The starting design is a 63-residue minibinder that lays one helix and the edge of a β-strand against its target, the threonyl-tRNA synthetase editing domain-containing protein, shown here as what may be a single domain. All structures and all verdicts on binding below come from computation; none has been measured.

Target sequence: MRALILHANKFVTKVVRNSNKPFGIEPETVNEPVQEMNECIVAFFTVEKSDSENELEKLYSEIAKASKETGTKNLMISPFVHLSNNIAEPKKAKEFYEKMMKKFKDSEYVVDSSPFGYHKSLLLDVKGHPTSFRYREFNSGSK
Starting binder sequence: MRITRKFTAKDNSPELFMEVIRVMEEQMSKGDVKSIKIEVYYENDDIYVTLIIDLKEKPDSLQ

This is the structural model for those sequences.
Amino acid sequence: MRALILHANKFVTKVVRNSNKPFGIEPETVNEPVQEMNECIVAFFTVEKSDSENELEKLYSEIAKASKETGTKNLMISPFVHLSNNIAEPKKAKEFYEKMMKKFKDSEYVVDSSPFGYHKSLLLDVKGHPTSFRYREFNSGSK
Amino acid sequence: MRITRKFTAKDNSPELFMEVIRVMEEQMSKGDVKSIKIEVYYENDDIYVTLIIDLKEKPDSLQ
């Protein structure tokens, strides 16, 4: 699993058009043209073929750590296929995404999700402090 | 001071975003970043990424 975890002043997405499934991502159901969150942790993650519940728990722990260190409980969870050439099958990626969402929603967080695809534009305003940027590779590095 | 970096790829390639991450990580490690704005969009099946990096003032300048 690969993840980019950012502390942002603002996250904004806009639906540009309906999409085909370019890398096995399930097509997004379009309900809103603009989605935004202020003062948030933004987590982009790519589920890989060999990922297990262990990698999912590591991702949860890193996001929770980012929330604690930055003082925000606002989370934007964004499944994202652009971090790996070894992406999991769509069903597995969807299951991991749904487990992640449930885990945060059952806790003290204010959680939203924005699966990224070529039918969306993205604008982020990332803060400049030392803990505002985290890139992680689980399963490809040492424990 | 402001640095602008632009990235594009013809197809959906993780190499593009790994390069974006590398540039961000390098600049963040210097400790001089005020903020980074990231814009991502598709045009004609190409993906475009723009980084706008705003830097802090130099601490050695006494004016």

In the starting model, binder strand 2 pairs backbone to backbone with the target strand running through L122, L124 and V126, using V40, I38 and I36, and K34 extends the pairing to G128. Binder helix 1 lies alongside, with F17 on target F80 and H82, I21 on L4, F133 and Y135, and M24 and M28 on F133. Y42, near the end of strand 2, hydrogen-bonds to H82 and rests on F116, G117 and Y118.

The first variant carries E to L at position 25 and V to R at position 40. E25, in helix 1, lies against target F133; V40, in strand 2, covers F116 and L122 while its backbone pairs with L122. The E25L/V40R variant is predicted to be a much weaker binder than the working design. R40 keeps the pairing but loses F116, and L25 only grazes F133. A charged side chain probably suits the nonpolar surface at F116 and L122 poorly, though the share due to E25L is unknown.

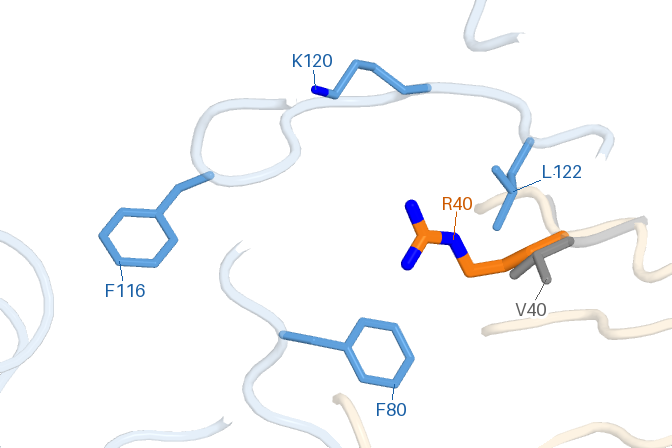
Close-up of V40R near target F80, F116, K120 and L122, with the old side chain gray, the new one orange and the target blue. Only one of the repeated predictions is pictured each time, with dashes for its possible hydrogen bonds; the description keeps to bonds found in a majority of the models.

The second variant combines I to Y at position 21, E to A at 25, I to Y at 38 and V to N at 40. I21 touches L4, F133 and Y135; E25 meets F133; I38 pairs with L124 and covers L124 and V126; V40 sits on F116 and L122. Together, these substitutions probably impair binding severely. Y21 and A25 keep their neighbors, but Y38 shifts its side chain to L122, and N40 trades its nonpolar contacts for a side-chain hydrogen bond to the L122 backbone. Polar N40 may be a poor substitute for valine here, but four changes arrive together.

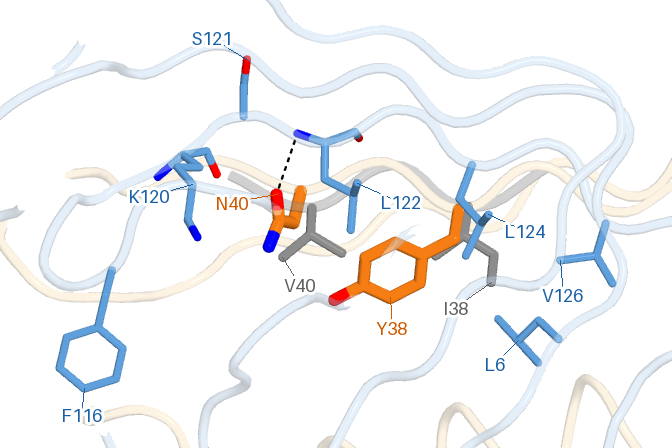
Close-up of I38Y and V40N, with target residues including F116, L122, L124 and V126.

The next variant has M to Y at position 28, I to R at 36 and V to I at 40. M28, in helix 1, touches G128 and F133; I36 pairs with the V126 backbone; V40 has the contacts already described. Due to M28Y, I36R and V40I, the interaction is predicted to be undermined. Y28 hydrogen-bonds to the H129 backbone and touches H129 and P130, R36 adds hydrogen bonds to the K127 backbone and to S132, and I40 also reaches F80. These gains do not explain the loss; the disappearance of K34's backbone pairing with G128 may contribute.

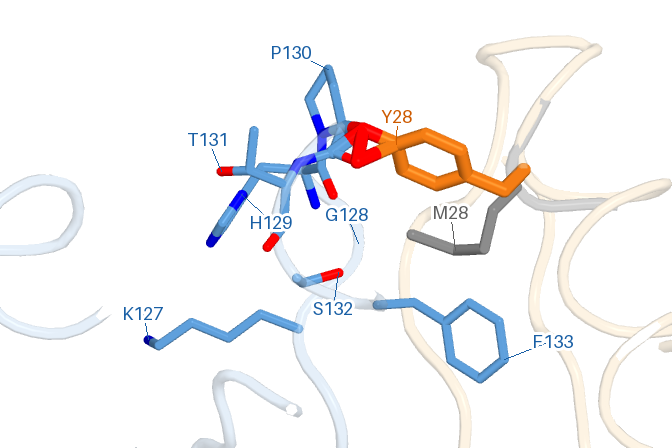
Close-up of M28Y, with target residues including G128, H129, P130 and F133.

Next come E to D at position 15, F to H at 17, I to V at 36 and I to L at 38. E15 hydrogen-bonds to N85, F17 covers F80 and H82, I36 pairs with V126, and I38 pairs with L124 while touching L124 and V126. This four-substitution variant is modelled as a far weaker binder than the working design. D15 loses contact with the target, H17 and V36 keep theirs, and L38 no longer touches V126. Y42 also loses its hydrogen bond to H82. Histidine is more polar than phenylalanine, which may count against it beside F80, but the substitutions cannot be separated.

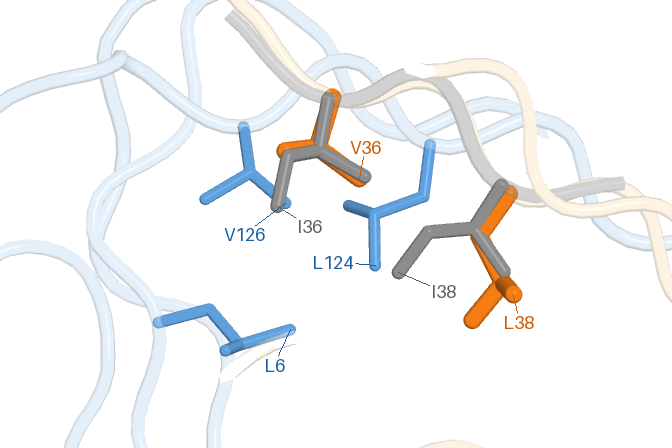
Close-up of I38L and I36V beside target L6, L124 and V126.

The following variant brings P to V at position 14, M to R at 18 and V to A at 33. P14, in helix 1, touches L83, S84 and N85; M18 lies on Y135; V33, in the loop before strand 2, meets G128. P14V, M18R and V33A together probably improve binding, and all three are carried forward. V14 adds H82 to its contacts, R18 sits near the like-charged target R2, and A33 keeps only a trace of contact with G128. S13 takes over from N12 at H82, while E15 loses its bond to N85. The wider nonpolar contact of V14 may help, but the gain cannot be assigned to one substitution.

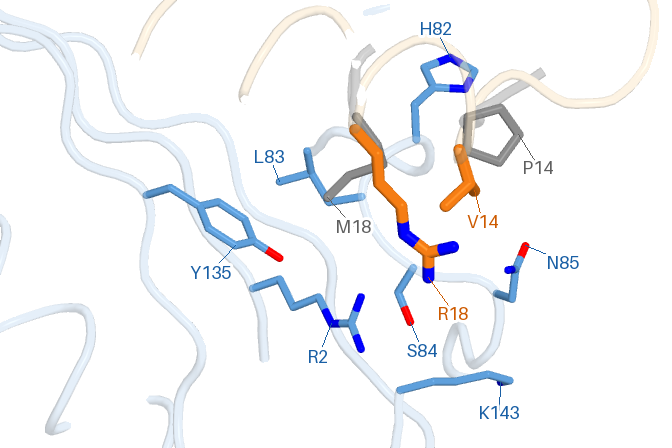
Close-up of P14V and M18R, with target residues including R2, H82, N85 and Y135.

On this new working design, the next variant makes M to Q at position 24 and I to Q at 47. M24 lies against F133 from helix 1; I47, in strand 3, touches H82. Due to M24Q and I47Q, the interaction is expected to be badly undermined. Q24 still meets F133, but E25 and M28 lose their contact with it, I38 loses V126, and Q47 nearly leaves H82. Y42 gains H119 and K120. Glutamine's polarity probably fits poorly against the F133 ring.

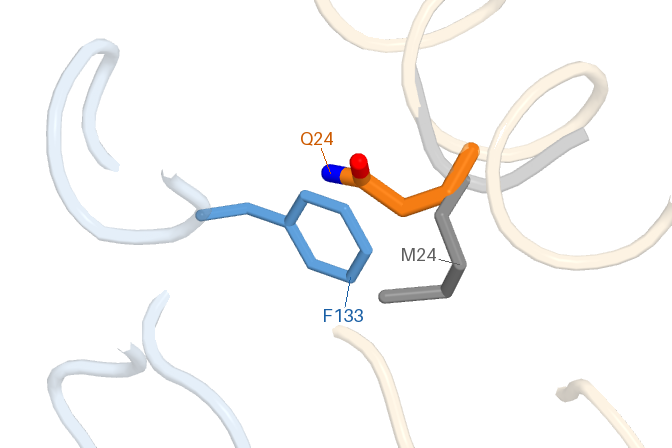
Close-up of M24Q against target F133.

Another variant pairs M to R at position 28 with I to V at 36 and I to M at 38. M28 now touches V126, G128 and F133, while I36 and I38 hold their usual strand pairings. The M28R/I36V/I38M variant is predicted to be a weaker binder than the working design. R28 hydrogen-bonds to the P130 backbone and touches P130 and F133, leaving V126 and G128. Both strand pairings survive, though M38 loses V126. A charge replacing a nonpolar side chain at position 28 is one likely cost.

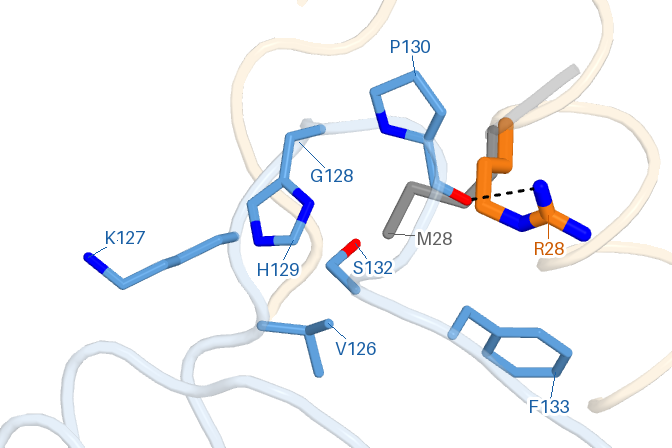
Close-up of M28R, with target residues including V126, G128, P130 and F133.

The next two substitutions are both in strand 2: S to N at position 35 and E to Y at 39. S35 makes only marginal contact around D125 to G128, and E39 lies on L123. S35N and E39Y probably improve binding, and both join the working design. N35 now hydrogen-bonds to D125 and rests against it, while Y39 stays on L123. The new hydrogen bond, and an aromatic ring in place of a charge beside leucine, are both plausible contributors.

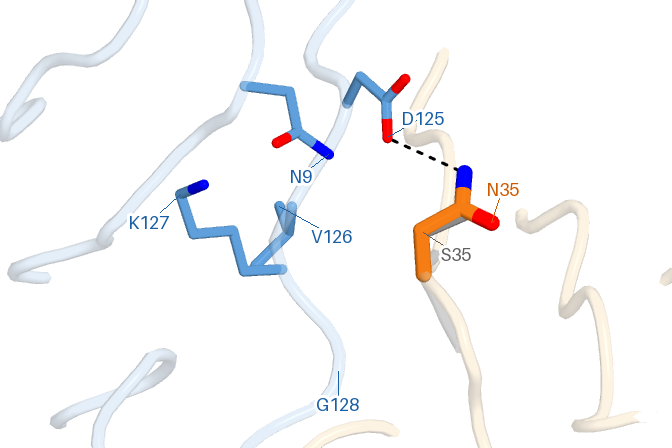
Close-up of S35N, with target residues including D125, V126, K127 and G128.

The variant that follows has E to Y at position 25, M to E at 28 and E to K at 43. E25 touches F133, M28 covers V126, G128 and F133, and E43, in strand 2, does not contact the target. Due to E25Y, M28E and E43K, the interaction is predicted to be undermined. Y25 gains Y135, including a hydrogen bond to its backbone, and E28 bonds to the T131 backbone, but E28 loses V126 and G128, and I21 loses F133. An acidic group probably replaces M28's nonpolar contacts poorly.

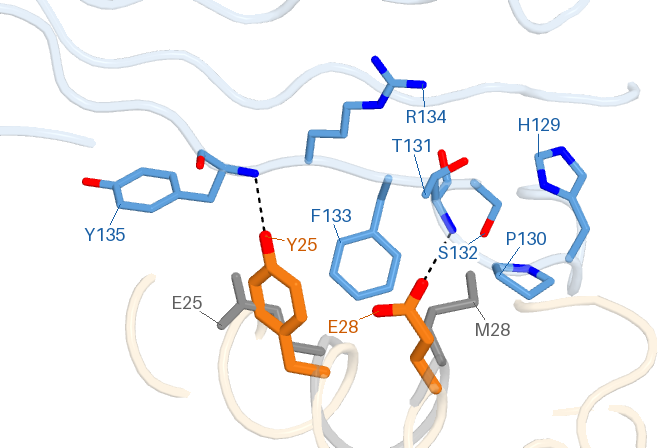
Close-up of M28E and E25Y, with target residues including T131, F133 and Y135.

Next are V to A at position 20, K to L at 37, N to D at 44 and I to V at 47. K37 touches L123 and D125, and I47 touches H82; V20 and N44 have no target contact. The variant with these four substitutions is computed to be a weaker binder than the working design. L37 keeps D125 but not L123, V47 leaves H82, and M28 loses F133. Losing lysine's positive charge beside acidic D125 may matter, although nothing isolates it.

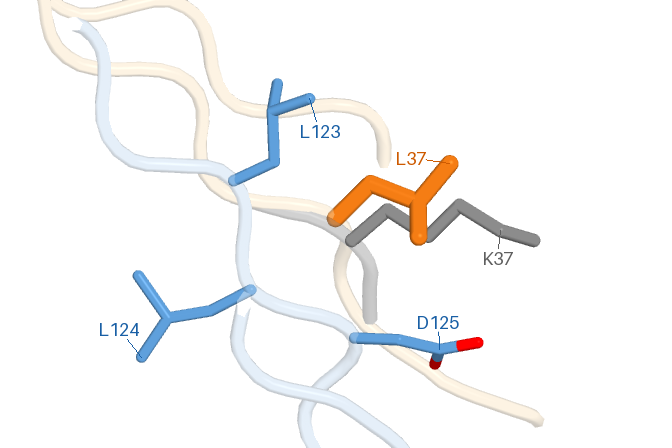
Close-up of K37L beside target L123, L124 and D125.

The next variant contains S to I at position 13, E to G at 25, I to V at 38 and D to A at 46. S13 hydrogen-bonds to H82 and touches it, E25 meets F133, I38 pairs with L124 and covers L124 and V126, and D46, in strand 3, is free of the target. S13I, E25G, I38V and D46A together probably improve binding, and all four are kept. I13 holds H82 without the hydrogen bond, G25 scarcely reaches F133, and V38 keeps L124 but not V126. M28 gains K127, while V14 loses L83 and I47 loses H82. The contacts, mostly reduced, do not explain the gain; the larger nonpolar side chain at position 13 may contribute.

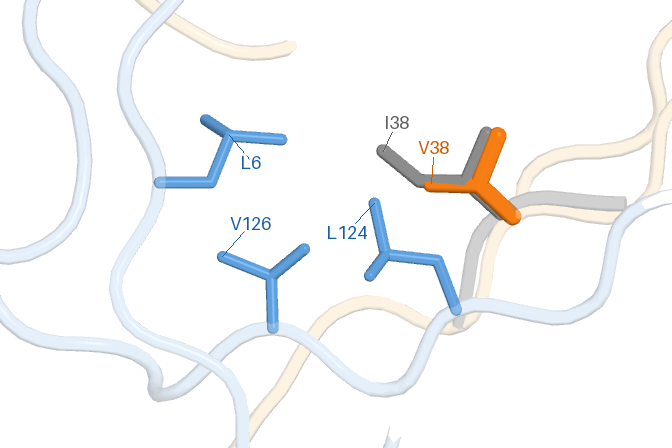
Close-up of I38V beside target L6, L124 and V126.

Two methionines come next: I to M at position 13 and V to M at 40. I13 sits on H82, and V40 on F116 and L122. Due to I13M and V40M, the interaction is predicted to be essentially undisturbed, and the working design stays as it is. M13 keeps H82, while M40 keeps its pairing and L122 but exchanges F116 for F80. Both changes replace one nonpolar side chain with another, which probably explains the small effect.

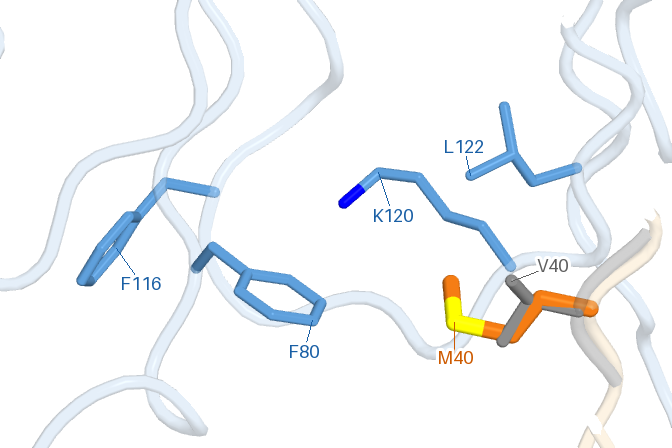
Close-up of V40M near target F80, F116, K120 and L122.

The following variant changes R to K at position 18 and M to V at 24. R18 lies near like-charged R2, and M24 on F133. The R18K/M24V variant is predicted to be a weaker binder than the working design. K18 and V24 keep the same neighbors, so the contacts do not settle the cause. Valine is smaller than methionine and may cover F133 less fully.

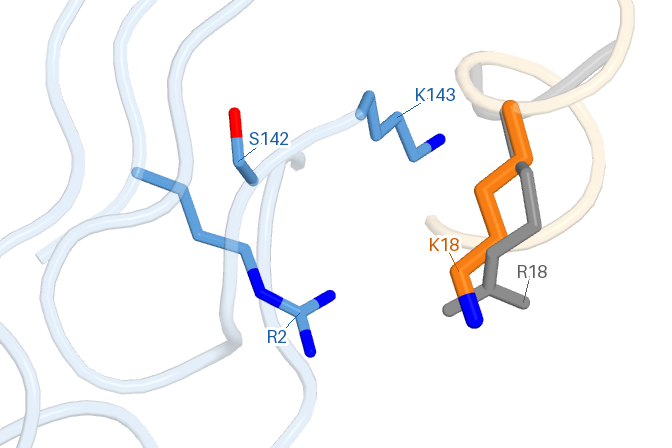
Close-up of R18K near target R2, S142 and K143.

Next, F to V at position 17, M to Q at 28, I to V at 36 and Y to L at 42 are combined. F17 touches F80 and H82; M28 covers V126, K127, G128 and F133; I36 pairs with V126; Y42 bonds to H82 and rests on F116, G117 and Y118. These four substitutions probably impair binding severely. V17 loses H82, Q28 keeps F133 and gains P130 but leaves the rest, and L42 loses only the hydrogen bond. K37 gains a salt bridge with D125, evidently not enough to compensate. Smaller V17 and polar Q28 are both plausible causes.

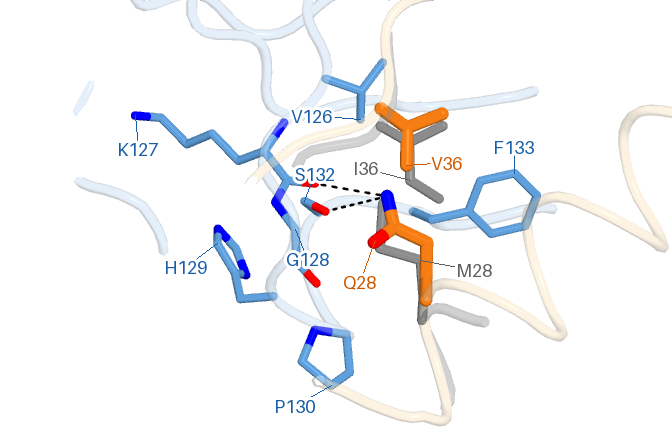
Close-up of M28Q and I36V, with target residues including V126, G128, P130 and F133.

Another strand 2 variant has Y to F at position 39, Y to W at 41 and Y to D at 42. Y39 lies on L123, Y41 on S121, and Y42 has the contacts just given. Due to Y39F, Y41W and Y42D, the interaction is expected to be largely undisturbed, and none of the three is adopted. F39 and W41 keep their neighbors, D42 retains only slight contact near H119 and K120, and I47 regains H82. Aspartate's charge, opposite to that of K120, may partly offset the lost tyrosine contacts.

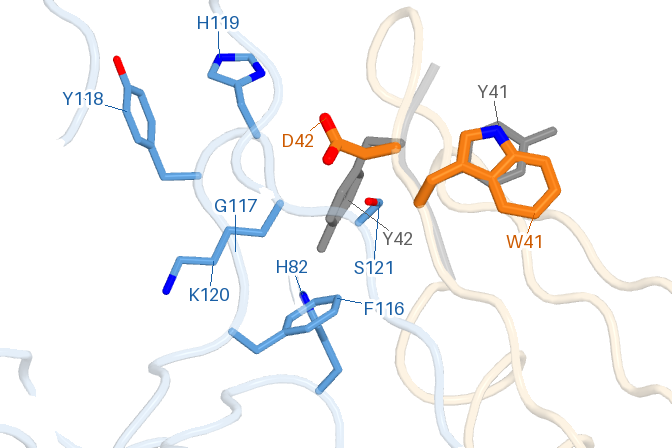
Close-up of Y42D and Y41W, with target residues including H82, F116, Y118, K120 and S121.

The last variant joins V to L at position 14, K to A at 34 and Y to R at 42. V14 touches H82, S84 and N85, K34 pairs with the G128 backbone, and Y42 is as before. The V14L/K34A/Y42R variant is predicted to be a weaker binder than the working design. L14 gains L83 but loses H82, A34 keeps its pairing, R42 only skims H82, F116 and G117, and M28 loses K127. Weakened contact with H82 from both positions 14 and 42 is a possible reason.

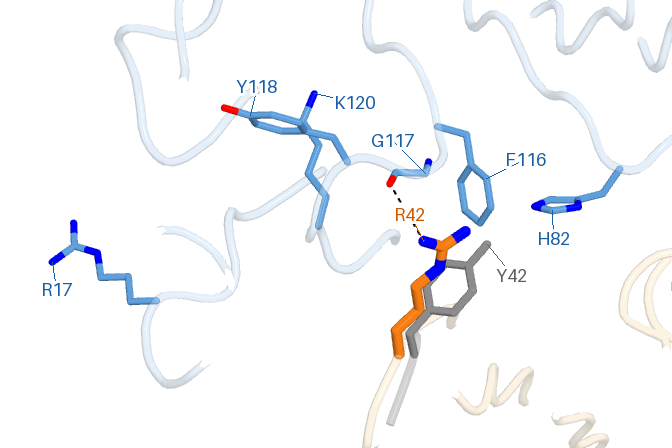
Close-up of Y42R, with target residues including H82, F116, G117 and K120.

The best design overall is therefore the one completed by S13I, E25G, I38V and D46A, on top of P14V, M18R, V33A, S35N and E39Y. It is predicted to bind far better than the starting design.

Final binder sequence: MRITRKFTAKDNIVELFREVIRVMGEQMSKGDAKNIKVYVYYENDAIYVTLIIDLKEKPDSLQ

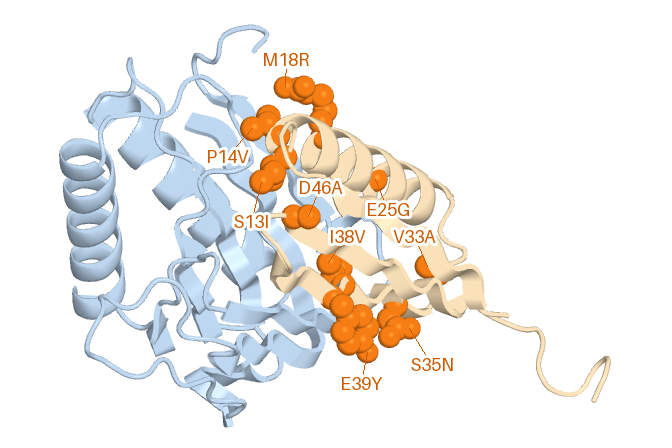
The whole final complex, target pale blue and binder pale orange, with the side chains that differ from the start as orange spheres.

For this target, the predictions favor a nonpolar helix face set against a paired strand. At position 17 they favor phenylalanine on F80 and H82, since histidine and valine both appear in heavily losing variants. At 24 and 28 they favor methionine around F133 and G128; tyrosine, arginine, glutamate and glutamine at 28 all accompany losses, even when they form new hydrogen bonds. Position 40 favors a nonpolar side chain on L122, with valine or methionine acceptable and arginine or asparagine best avoided. Valine looks suitable at 38 and 14, and isoleucine or methionine at 13, against H82. In strand 2, asparagine at 35 suits D125, an aromatic residue at 39 suits L123, and lysine at 37 is the safer choice beside D125. Position 42 is less certain: aspartate appears tolerated, while arginine and leucine occur only in losing variants. Because every variant combines several substitutions, these preferences remain inferences about positions, not isolated effects.